# A Small Helical Binder on the Dabb Domain of Euzebya

The target is a stress-responsive alpha-beta barrel (Dabb) domain protein from Euzebya. The sequence used may be one domain of a longer protein.

Target sequence: MFNHMVMFRFPDDDTAVAVIDKLHELADTLPQVEELVAGRDQMGADRSFDVGMLMRFADRDAFEAYNAHPVHVEAATWIDEVATEAIAVDWTD

The binder is a 64-residue minibinder.

Starting binder sequence: MDPELDRLFDEGFTRLSAGDITMAEGRAVMHRASHLIHALPDADERDYYYGLLHDFMVRLGIHI

Structure prediction before any mutation:
Amino acid sequence: MFNHMVMFRFPDDDTAVAVIDKLHELADTLPQVEELVAGRDQMGADRSFDVGMLMRFADRDAFEAYNAHPVHVEAATWIDEVATEAIAVDWTD
Amino acid sequence: MDPELDRLFDEGFTRLSAGDITMAEGRAVMHRASHLIHALPDADERDYYYGLLHDFMVRLGIHI
């Protein structure tokens, strides 16, 4: 499995919720997404981000097909515009 | 391969490397490339351009 993990910061709670909803829409729409786990941070520490996401794909090729899809590219553009910070790590099991 | 996609990426990567591209221009390249790739009938060609678009998006700073 190829794992795509991202942590986001957003300016407010409404934006965080809207982005989580969009992530679920991507997973429901794009067949390459084998699994999505996403949620709001519960700790609220100084080091905490606001939203965590893990998407899982069969392999890197499946992720790259997902990444290039127009539905994803449009969503990624919007999420990049509204996020104040994003960090990512990608790995294969 | 597709001449329009080749020209689009050649120009886009050249401008990225030169620091001569705005975020709005980079997003336009990204969106146009995505639509052109999606319309390609050949799977091997799509796979090739998926890799180029991924690299372009990472260099642009969009890794979502």

The site poses a mixed chemical problem. Much of it is greasy and finely textured: the target's helices offer F63, A65, A68, V73 and A76, and its strands add V6, F8, A86 and A88. Polar and charged groups interrupt that surface, notably the target's E64, N67, H69, H72, E74, T77, D80 and E81. A binder has to fill shallow hydrophobic ground with well-fitting side chains while giving the acidic groups suitable partners.

The starting binder meets this surface with three elements. Its helix 2 lies over the target's P70, V73, T77 and E81, with R27 forming salt bridges to D80 and E81. Its helix 3 covers F63, E64, A65, N67 and A68. Its C-terminal loop reaches the target's strands and the nearby residues A76, I79 and D80.

Structures and outcomes here are all computed by a prediction model; no assay has measured any of them. Each trial is compared with the reference, meaning the best-ranked design so far, and a mutation is carried forward only when its trial replaces that reference.

## Trial 1: L53F

L53F is predicted to bind far worse than the starting design, which remains the reference. L53 is on the binder's helix 3, where it rests against the target's A68. F53 still meets A68 and adds contacts with N67 and V73, but the binder's H63 loses its packing on H4 and its hydrogen bond to D90. A plausible reason is size: the larger aromatic ring may not fit here without disturbing the rest of the interface.

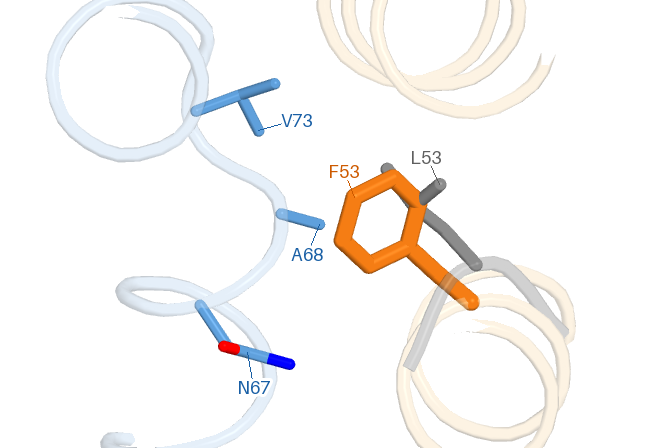
Trial 1, L53F, near the target's N67, A68 and V73 (blue), with the old side chain in gray and the new one in orange. Here and below, any dashes link polar atoms that lie close in one sampled model; only those that persist from model to model count as bonds in the text.

## Trial 2: H63V + I64A

This pair is predicted to bind better, and both mutations enter the reference. Both residues lie in the binder's C-terminal loop. H63 packs on the target's H4 and A88 and hydrogen-bonds to D90; V63 instead packs on V6, A86 and A88, while its backbone bonds to H4. A64 keeps the contacts of I64 with F8, A76 and I79, and its backbone bond to H72, though not the one to H4. Valine probably suits the hydrophobic strand surface better than histidine does, but the trial cannot divide the gain between the two mutations.

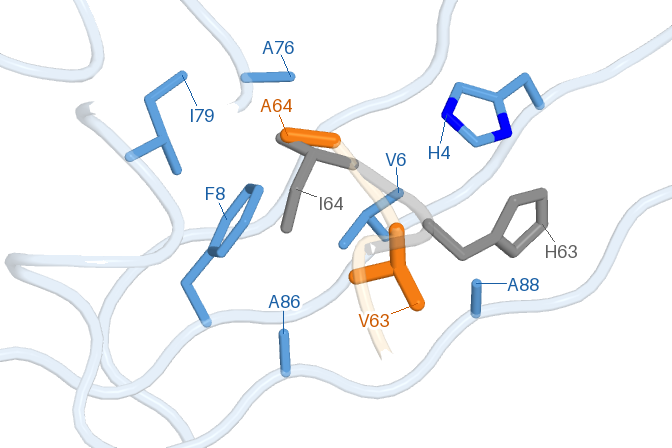
Trial 2, H63V + I64A, near the target's H4, V6, F8, A76, I79, A86 and A88.

## Trial 3: H38Y

Here the prediction hardly moves: H38Y is expected to bind about as well as the reference, which stays unchanged. On the binder's helix 2, H38 packs on the target's H69 and P70. Y38 keeps both contacts, adds A68, and its side chain hydrogen-bonds to the backbone of A65. The extra contacts bring no predicted gain, and the model does not show what offsets them.

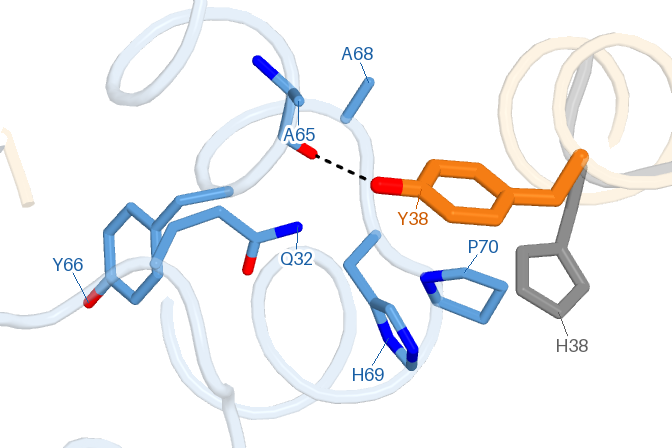
Trial 3, H38Y, near the target's Q32, A65, Y66, A68, H69 and P70.

## Trial 4: Y50F + G51S

The double mutant is predicted to bind far worse, so neither mutation is kept. Both positions are on the binder's helix 3. Y50 packs on the target's E64, A65 and A68, while G51 only grazes E64. In the new model the whole binder shifts: F50 lands on P70, V73 and E74, and S51 has no steady contact. On helix 2, R27 gives up its packing and salt bridge with E81, and M30 trades V73 for D80. Loss of the tyrosine's polar hydroxyl may contribute, but the two mutations cannot be separated.

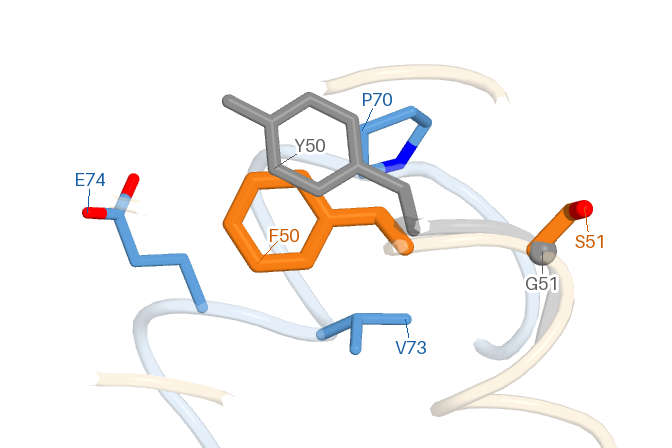
Trial 4, Y50F + G51S, near the target's P70, V73 and E74, with the old binder laid onto the new pose.

## Trial 5: M57Y

M57Y is predicted to bind far worse, and M57 stays in the reference. This helix 3 residue packs on the target's N67. Y57 keeps that contact and reaches H72 as well, while the binder's H54 gains a hydrogen bond to N67 and H31 loses one to E74. The contact list therefore does not account for so large a drop. One possibility is that a rigid aromatic ring suits this spot less well than methionine's flexible chain.

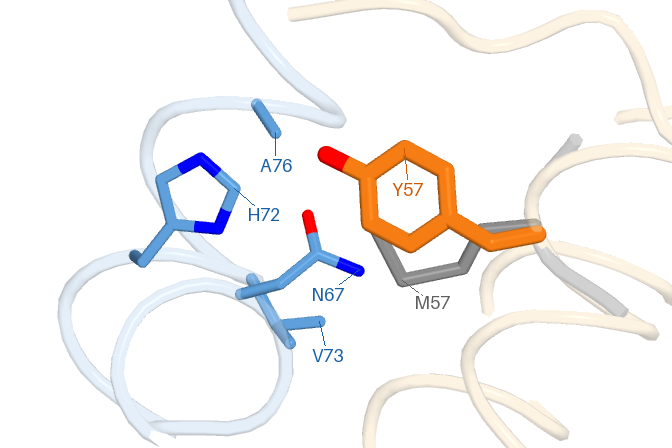
Trial 5, M57Y, near the target's N67, H72, V73 and A76.

## Trial 6: M30L

M30L is predicted to bind better and joins V63 and A64 in the reference. M30, on the binder's helix 2, packs on the target's V73, whereas L30 makes only glancing contact with V73 and T77. The changes around it are more favorable: H31 now packs on T77, S34 on P70 and M57 on H72, although S34 loses its hydrogen bond to the backbone of A68. Leucine's more compact side chain may let these neighbors settle closer to the target.

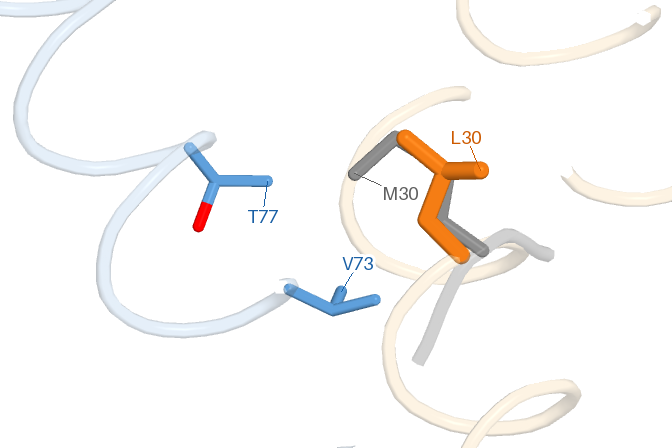
Trial 6, M30L, near the target's V73 and T77.

## Trial 7: L53M + I62Y

Together these mutations are predicted to bind far worse, leaving the reference as it was. M53, on helix 3, still packs on the target's A68. In the C-terminal loop, I62 packs on A76 and D80; Y62 holds A76, gives up D80, and both packs on and hydrogen-bonds to T77. Elsewhere, the binder's H31 loses T77, M57 loses H72 and A64 loses A76. A new hydrogen bond evidently does not rescue the prediction, but this trial alone cannot say which mutation matters more.

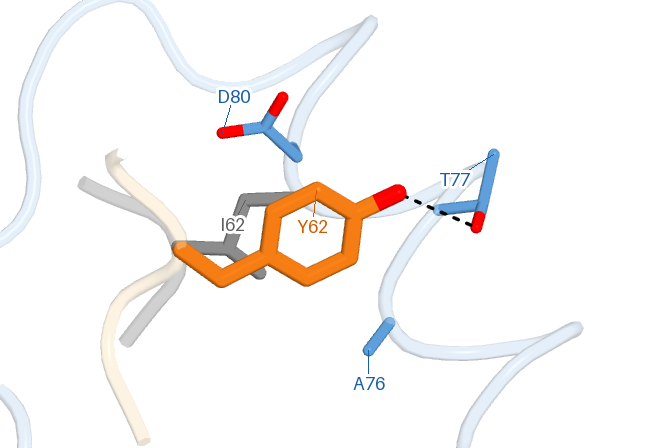
Trial 7, showing I62Y near the target's A76, T77 and D80.

## Trial 8: H31K + H38A

This pair is predicted to bind about as well as the reference, so it is not carried forward. Both residues are on the binder's helix 2. H31 packs on the target's V73, E74 and T77 and hydrogen-bonds to T77. K31 retains the packing on T77 and forms a salt bridge with E74. A38 keeps the contact with P70 but loses H69. The new charge pairing may compensate for the lost contacts, though one mutation could also be masking the other.

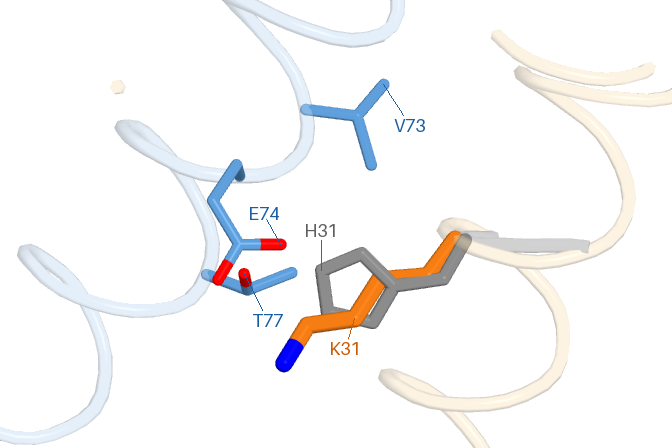
Trial 8, showing H31K near the target's V73, E74 and T77.

## Trial 9: Y50F + L53V

The predicted binding is far worse, and both original residues stay. On helix 3, F50 touches the same target residues as Y50 (E64, A65 and A68), and V53 still packs on A68. The visible losses are nearby: the binder's H54 leaves F63 and M57 leaves H72, while S34 regains a hydrogen bond to the backbone of A68. Valine is smaller than leucine and may fill the space less fully, but F50 could share the blame.

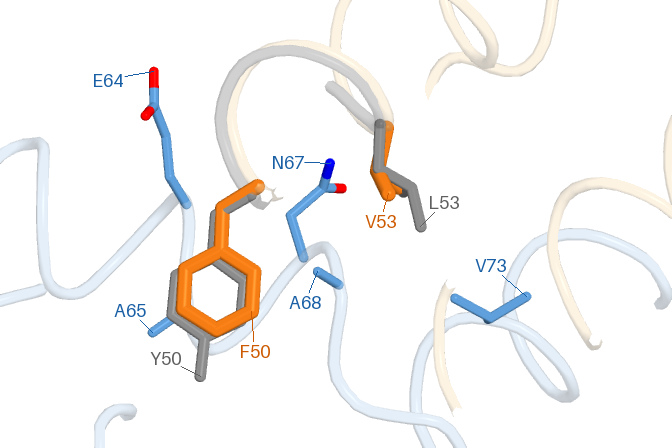
Trial 9, Y50F + L53V, near the target's E64, A65, N67, A68 and V73.

## Trial 10: A64Y

A64Y is predicted to bind worse than the reference, which keeps its alanine. In the C-terminal loop, A64 packs on the target's F8, A76 and I79, and its backbone bonds to H72. Y64 preserves all of this, packs on D80 and A86 as well, and hydrogen-bonds to D80. More contacts, then, accompany a poorer prediction. The likeliest simple reading is that a bulky side chain is costly to accommodate where a small one already fits.

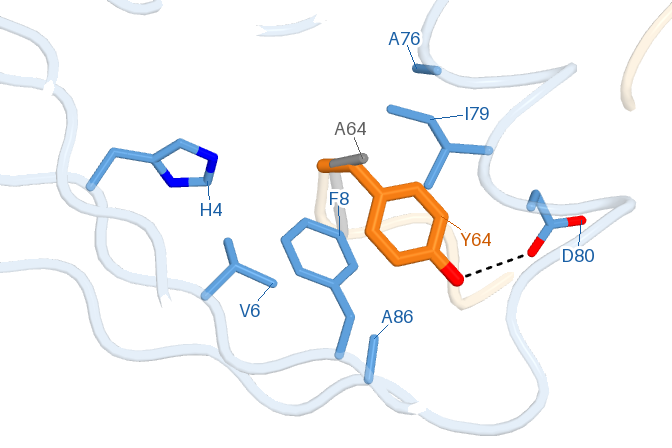
Trial 10, A64Y, near the target's H4, V6, F8, A76, I79, D80 and A86.

## Trial 11: S34N + I62E

The pair is predicted to bind far worse and is set aside. In the reference, the binder's S34 on helix 2 packs on the target's P70 and V73, and I62 in the loop packs on A76 and D80. The model places neither replacement with confidence, so there are no new contacts to interpret. Charge offers one possible reason, since E62 would bring a negative group toward the acidic D80. The contribution of N34 remains unknown.

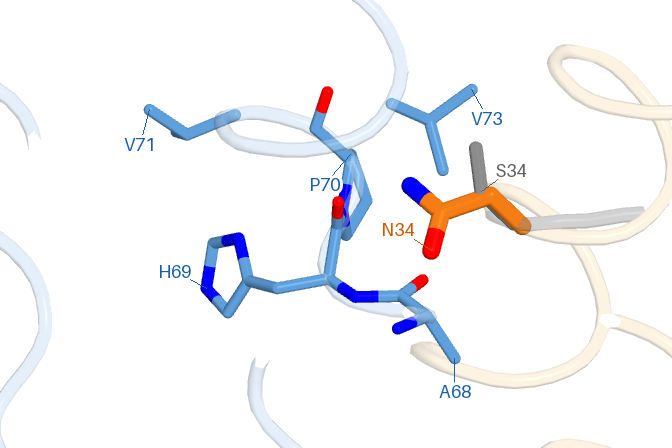
Trial 11, showing S34N near the target's A68, H69, P70, V71 and V73, with the variant laid onto the earlier design's pose.

## Trial 12: Y50R

Y50R leaves the prediction about the same, and the reference keeps Y50. On helix 3, R50 packs on the same three target residues as the tyrosine: E64, A65 and A68. An aromatic ring is thus not essential at this position in the model. Arginine's positive charge near the acidic E64 may make up for the loss of the ring.

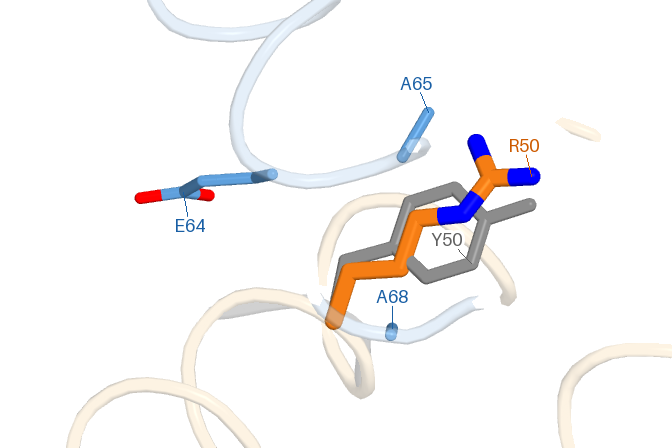
Trial 12, Y50R, near the target's E64, A65 and A68.

## Trial 13: H38Y + Y50K

This combination is predicted to bind far worse, so neither mutation is retained. Y38, on helix 2, keeps H38's contacts with the target's H69 and P70. K50, on helix 3, still packs on A65 and A68 but loses E64. Lysine's shorter side chain may serve this spot less well than arginine's. Although H38Y alone made little difference in Trial 3, that was before L30 entered the reference, so the blame cannot be fixed firmly on K50.

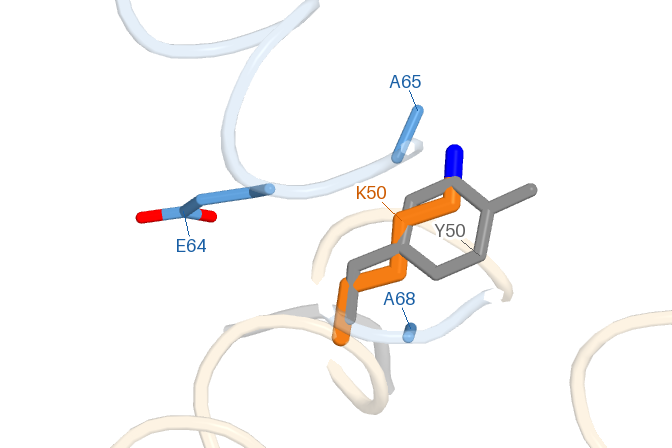
Trial 13, showing Y50K near the target's E64, A65 and A68.

## Trial 14: L53M

On its own, L53M is predicted to bind worse, and leucine stays. M53 still packs on the target's A68, but the binder's H54 loses F63 and M57 loses H72, the same two losses seen with V53 in Trial 9. Leucine's shape may help helix 3 sit properly. The drop is smaller than in Trial 7, where the same mutation came with I62Y, which suggests that Y62 added to the harm there.

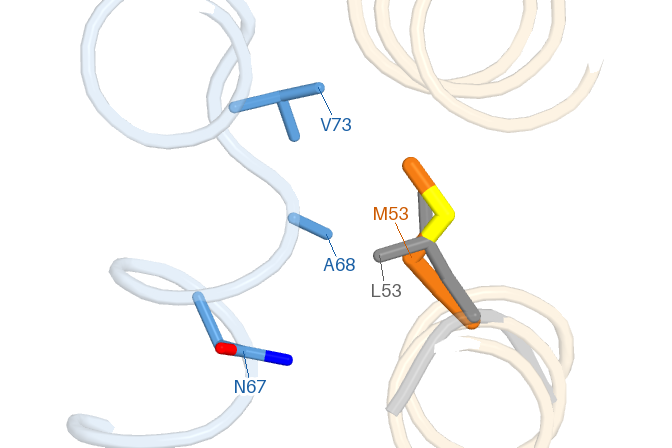
Trial 14, L53M, near the target's N67, A68 and V73.

## Trial 15: I62H

I62H, a single mutation in the C-terminal loop, is predicted to bind far worse, and I62 remains. The isoleucine packs on the target's A76 and D80, while the model gives H62 no reliable placement. Replacing a greasy side chain with a more polar one may weaken the hold on A76, but without a trustworthy pose this stays tentative.

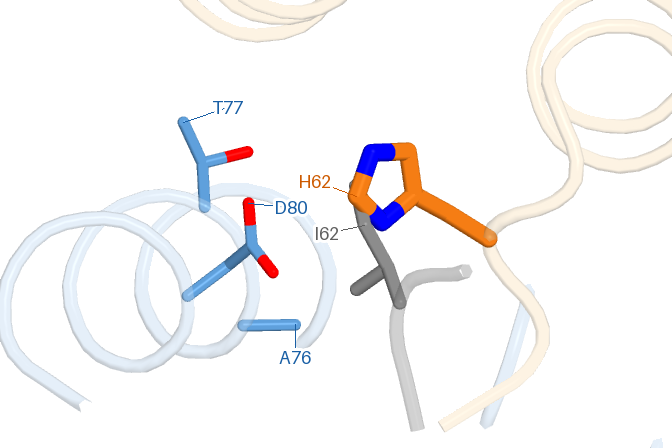
Trial 15, I62H, near the target's A76, T77 and D80.

## Trial 16: L53F + H54Y

The pair is predicted to bind far worse, and the reference does not change. On helix 3, F53 again packs on the target's N67, A68 and V73, as in Trial 1, while Y54 keeps H54's contact with F63. On helix 2, S34 gains a hydrogen bond to the backbone of A68 but loses P70, and H31 loses T77. The binder's D47 also comes near the target's D61, an unfavorable pairing of like charges. The bulk of F53 is a likely contributor, given Trial 1; the effect of Y54 is not isolated.

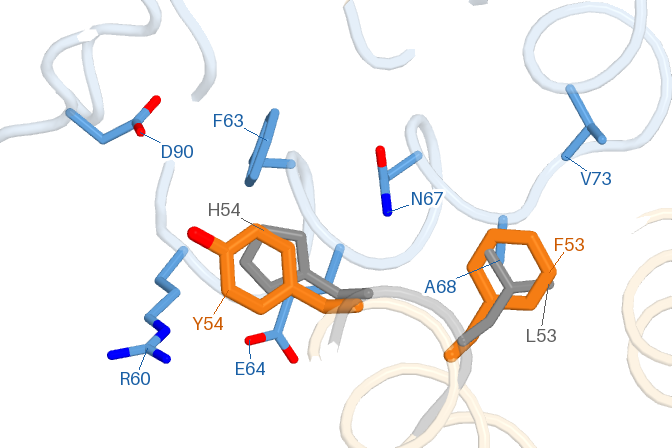
Trial 16, L53F + H54Y, near the target's R60, F63, E64, N67, A68, V73 and D90.

## Trial 17: H31I + S34N

These two helix 2 mutations are predicted to bind far worse together, and neither is kept. I31 packs only on the target's T77, losing V73, E74 and the hydrogen bond to T77. N34 retains P70 and V73, and its side chain bonds to the backbone of P70. Farther off, the binder's R27 loses its salt bridge with E81, H35 loses P70 and H38 loses H69. Isoleucine cannot replace histidine's polar interactions, which may explain part of the result.

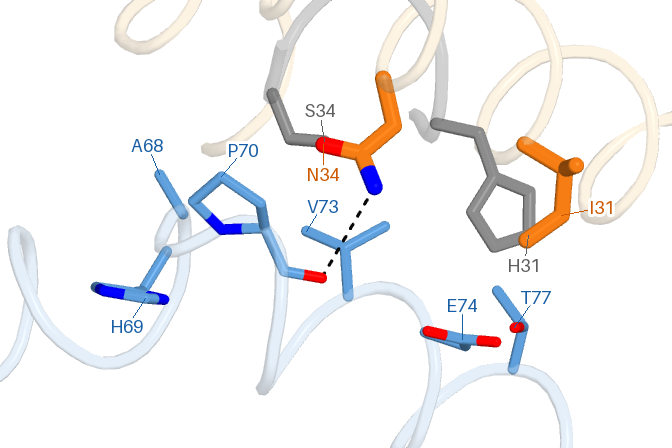
Trial 17, H31I + S34N, near the target's A68, H69, P70, V73, E74 and T77.

## Trial 18: S34M

S34M alone is predicted to bind far worse, so serine stays. S34 packs on the target's P70 and V73. With methionine the binder shifts, and M34 packs on E74, T77 and W78 instead. R27 loses its salt bridge with E81, and H31 loses V73 and E74, while Y50 and H54 pick up new contacts. The longer side chain is probably too large for the original arrangement.

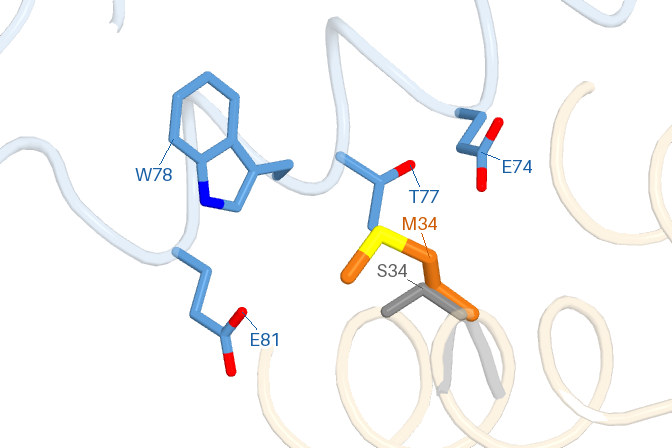
Trial 18, S34M, near the target's E74, T77, W78 and E81, with the old binder laid onto the new pose.

## Trial 19: H35F + L53A

This pair is predicted to bind far worse, and the reference stands. H35, on helix 2, packs on the target's P70, and L53, on helix 3, packs on A68. Neither F35 nor A53 receives a dependable pose. Alanine would leave much of leucine's volume empty, a reasonable partial explanation, but the effect of F35 cannot be separated.

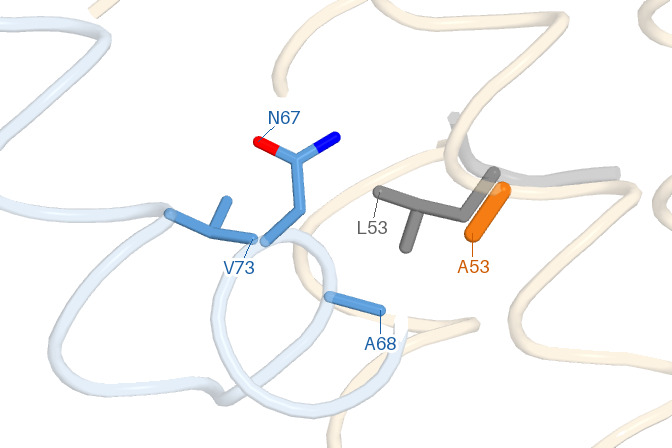
Trial 19, showing L53A near the target's N67, A68 and V73.

## The best design

The best-ranked design is the reference set in Trial 6. It differs from the start by M30L, H63V and I64A, and it is predicted to bind better than the starting design, with a confidently modelled interface.

Final binder sequence: MDPELDRLFDEGFTRLSAGDITMAEGRAVLHRASHLIHALPDADERDYYYGLLHDFMVRLGIVA

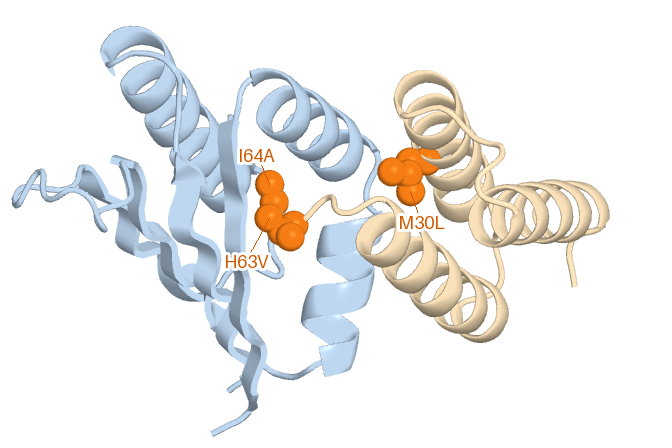
The whole final complex, with the target in pale blue, the binder in pale orange and the side chains that differ from the start as orange spheres.

## What this target wants from a binder

The predictions favor close fit over a longer list of contacts. The clearest case is binder position 53, facing the target's A68. Leucine is preferred: phenylalanine and methionine each do worse alone, and valine and alanine appear only in pairs that do far worse. At position 57, near N67 and H72, methionine is favored over tyrosine.

On helix 2, position 34 favors a small serine against P70 and V73. Methionine is predicted to be harmful there, while asparagine was tried only in losing pairs. Leucine is favored over methionine at position 30, even though it touches the target lightly. Position 31 sits near E74 and T77, where histidine or lysine seems workable; isoleucine is doubtful, having been tried only beside S34N. Position 38 looks tolerant, with tyrosine alone, or alanine beside H31K, changing little. R27 was never varied, but its salt bridge with E81 makes a basic residue sensible there.

In the C-terminal loop, position 62 favors greasy isoleucine against A76 and D80. Histidine is predicted to be much worse, and tyrosine and glutamate fare badly in pairs. Valine at 63 and alanine at 64 improve the prediction together, and tyrosine at 64 reverses some of that benefit.

Position 50, beside E64, A65 and A68, accepts tyrosine or arginine. Phenylalanine and lysine remain uncertain because each came with another mutation. Positions 35 and 54 were also changed only in pairs, so their histidines, which pack on P70 and F63, are best kept until tested alone.

Overall, the predictions favor compact hydrophobic side chains over the target's small greasy residues and basic or hydrogen-bonding ones near its acidic groups. They advise against adding bulk at positions 34, 53 and 64, even when the larger side chain appears to gain contacts.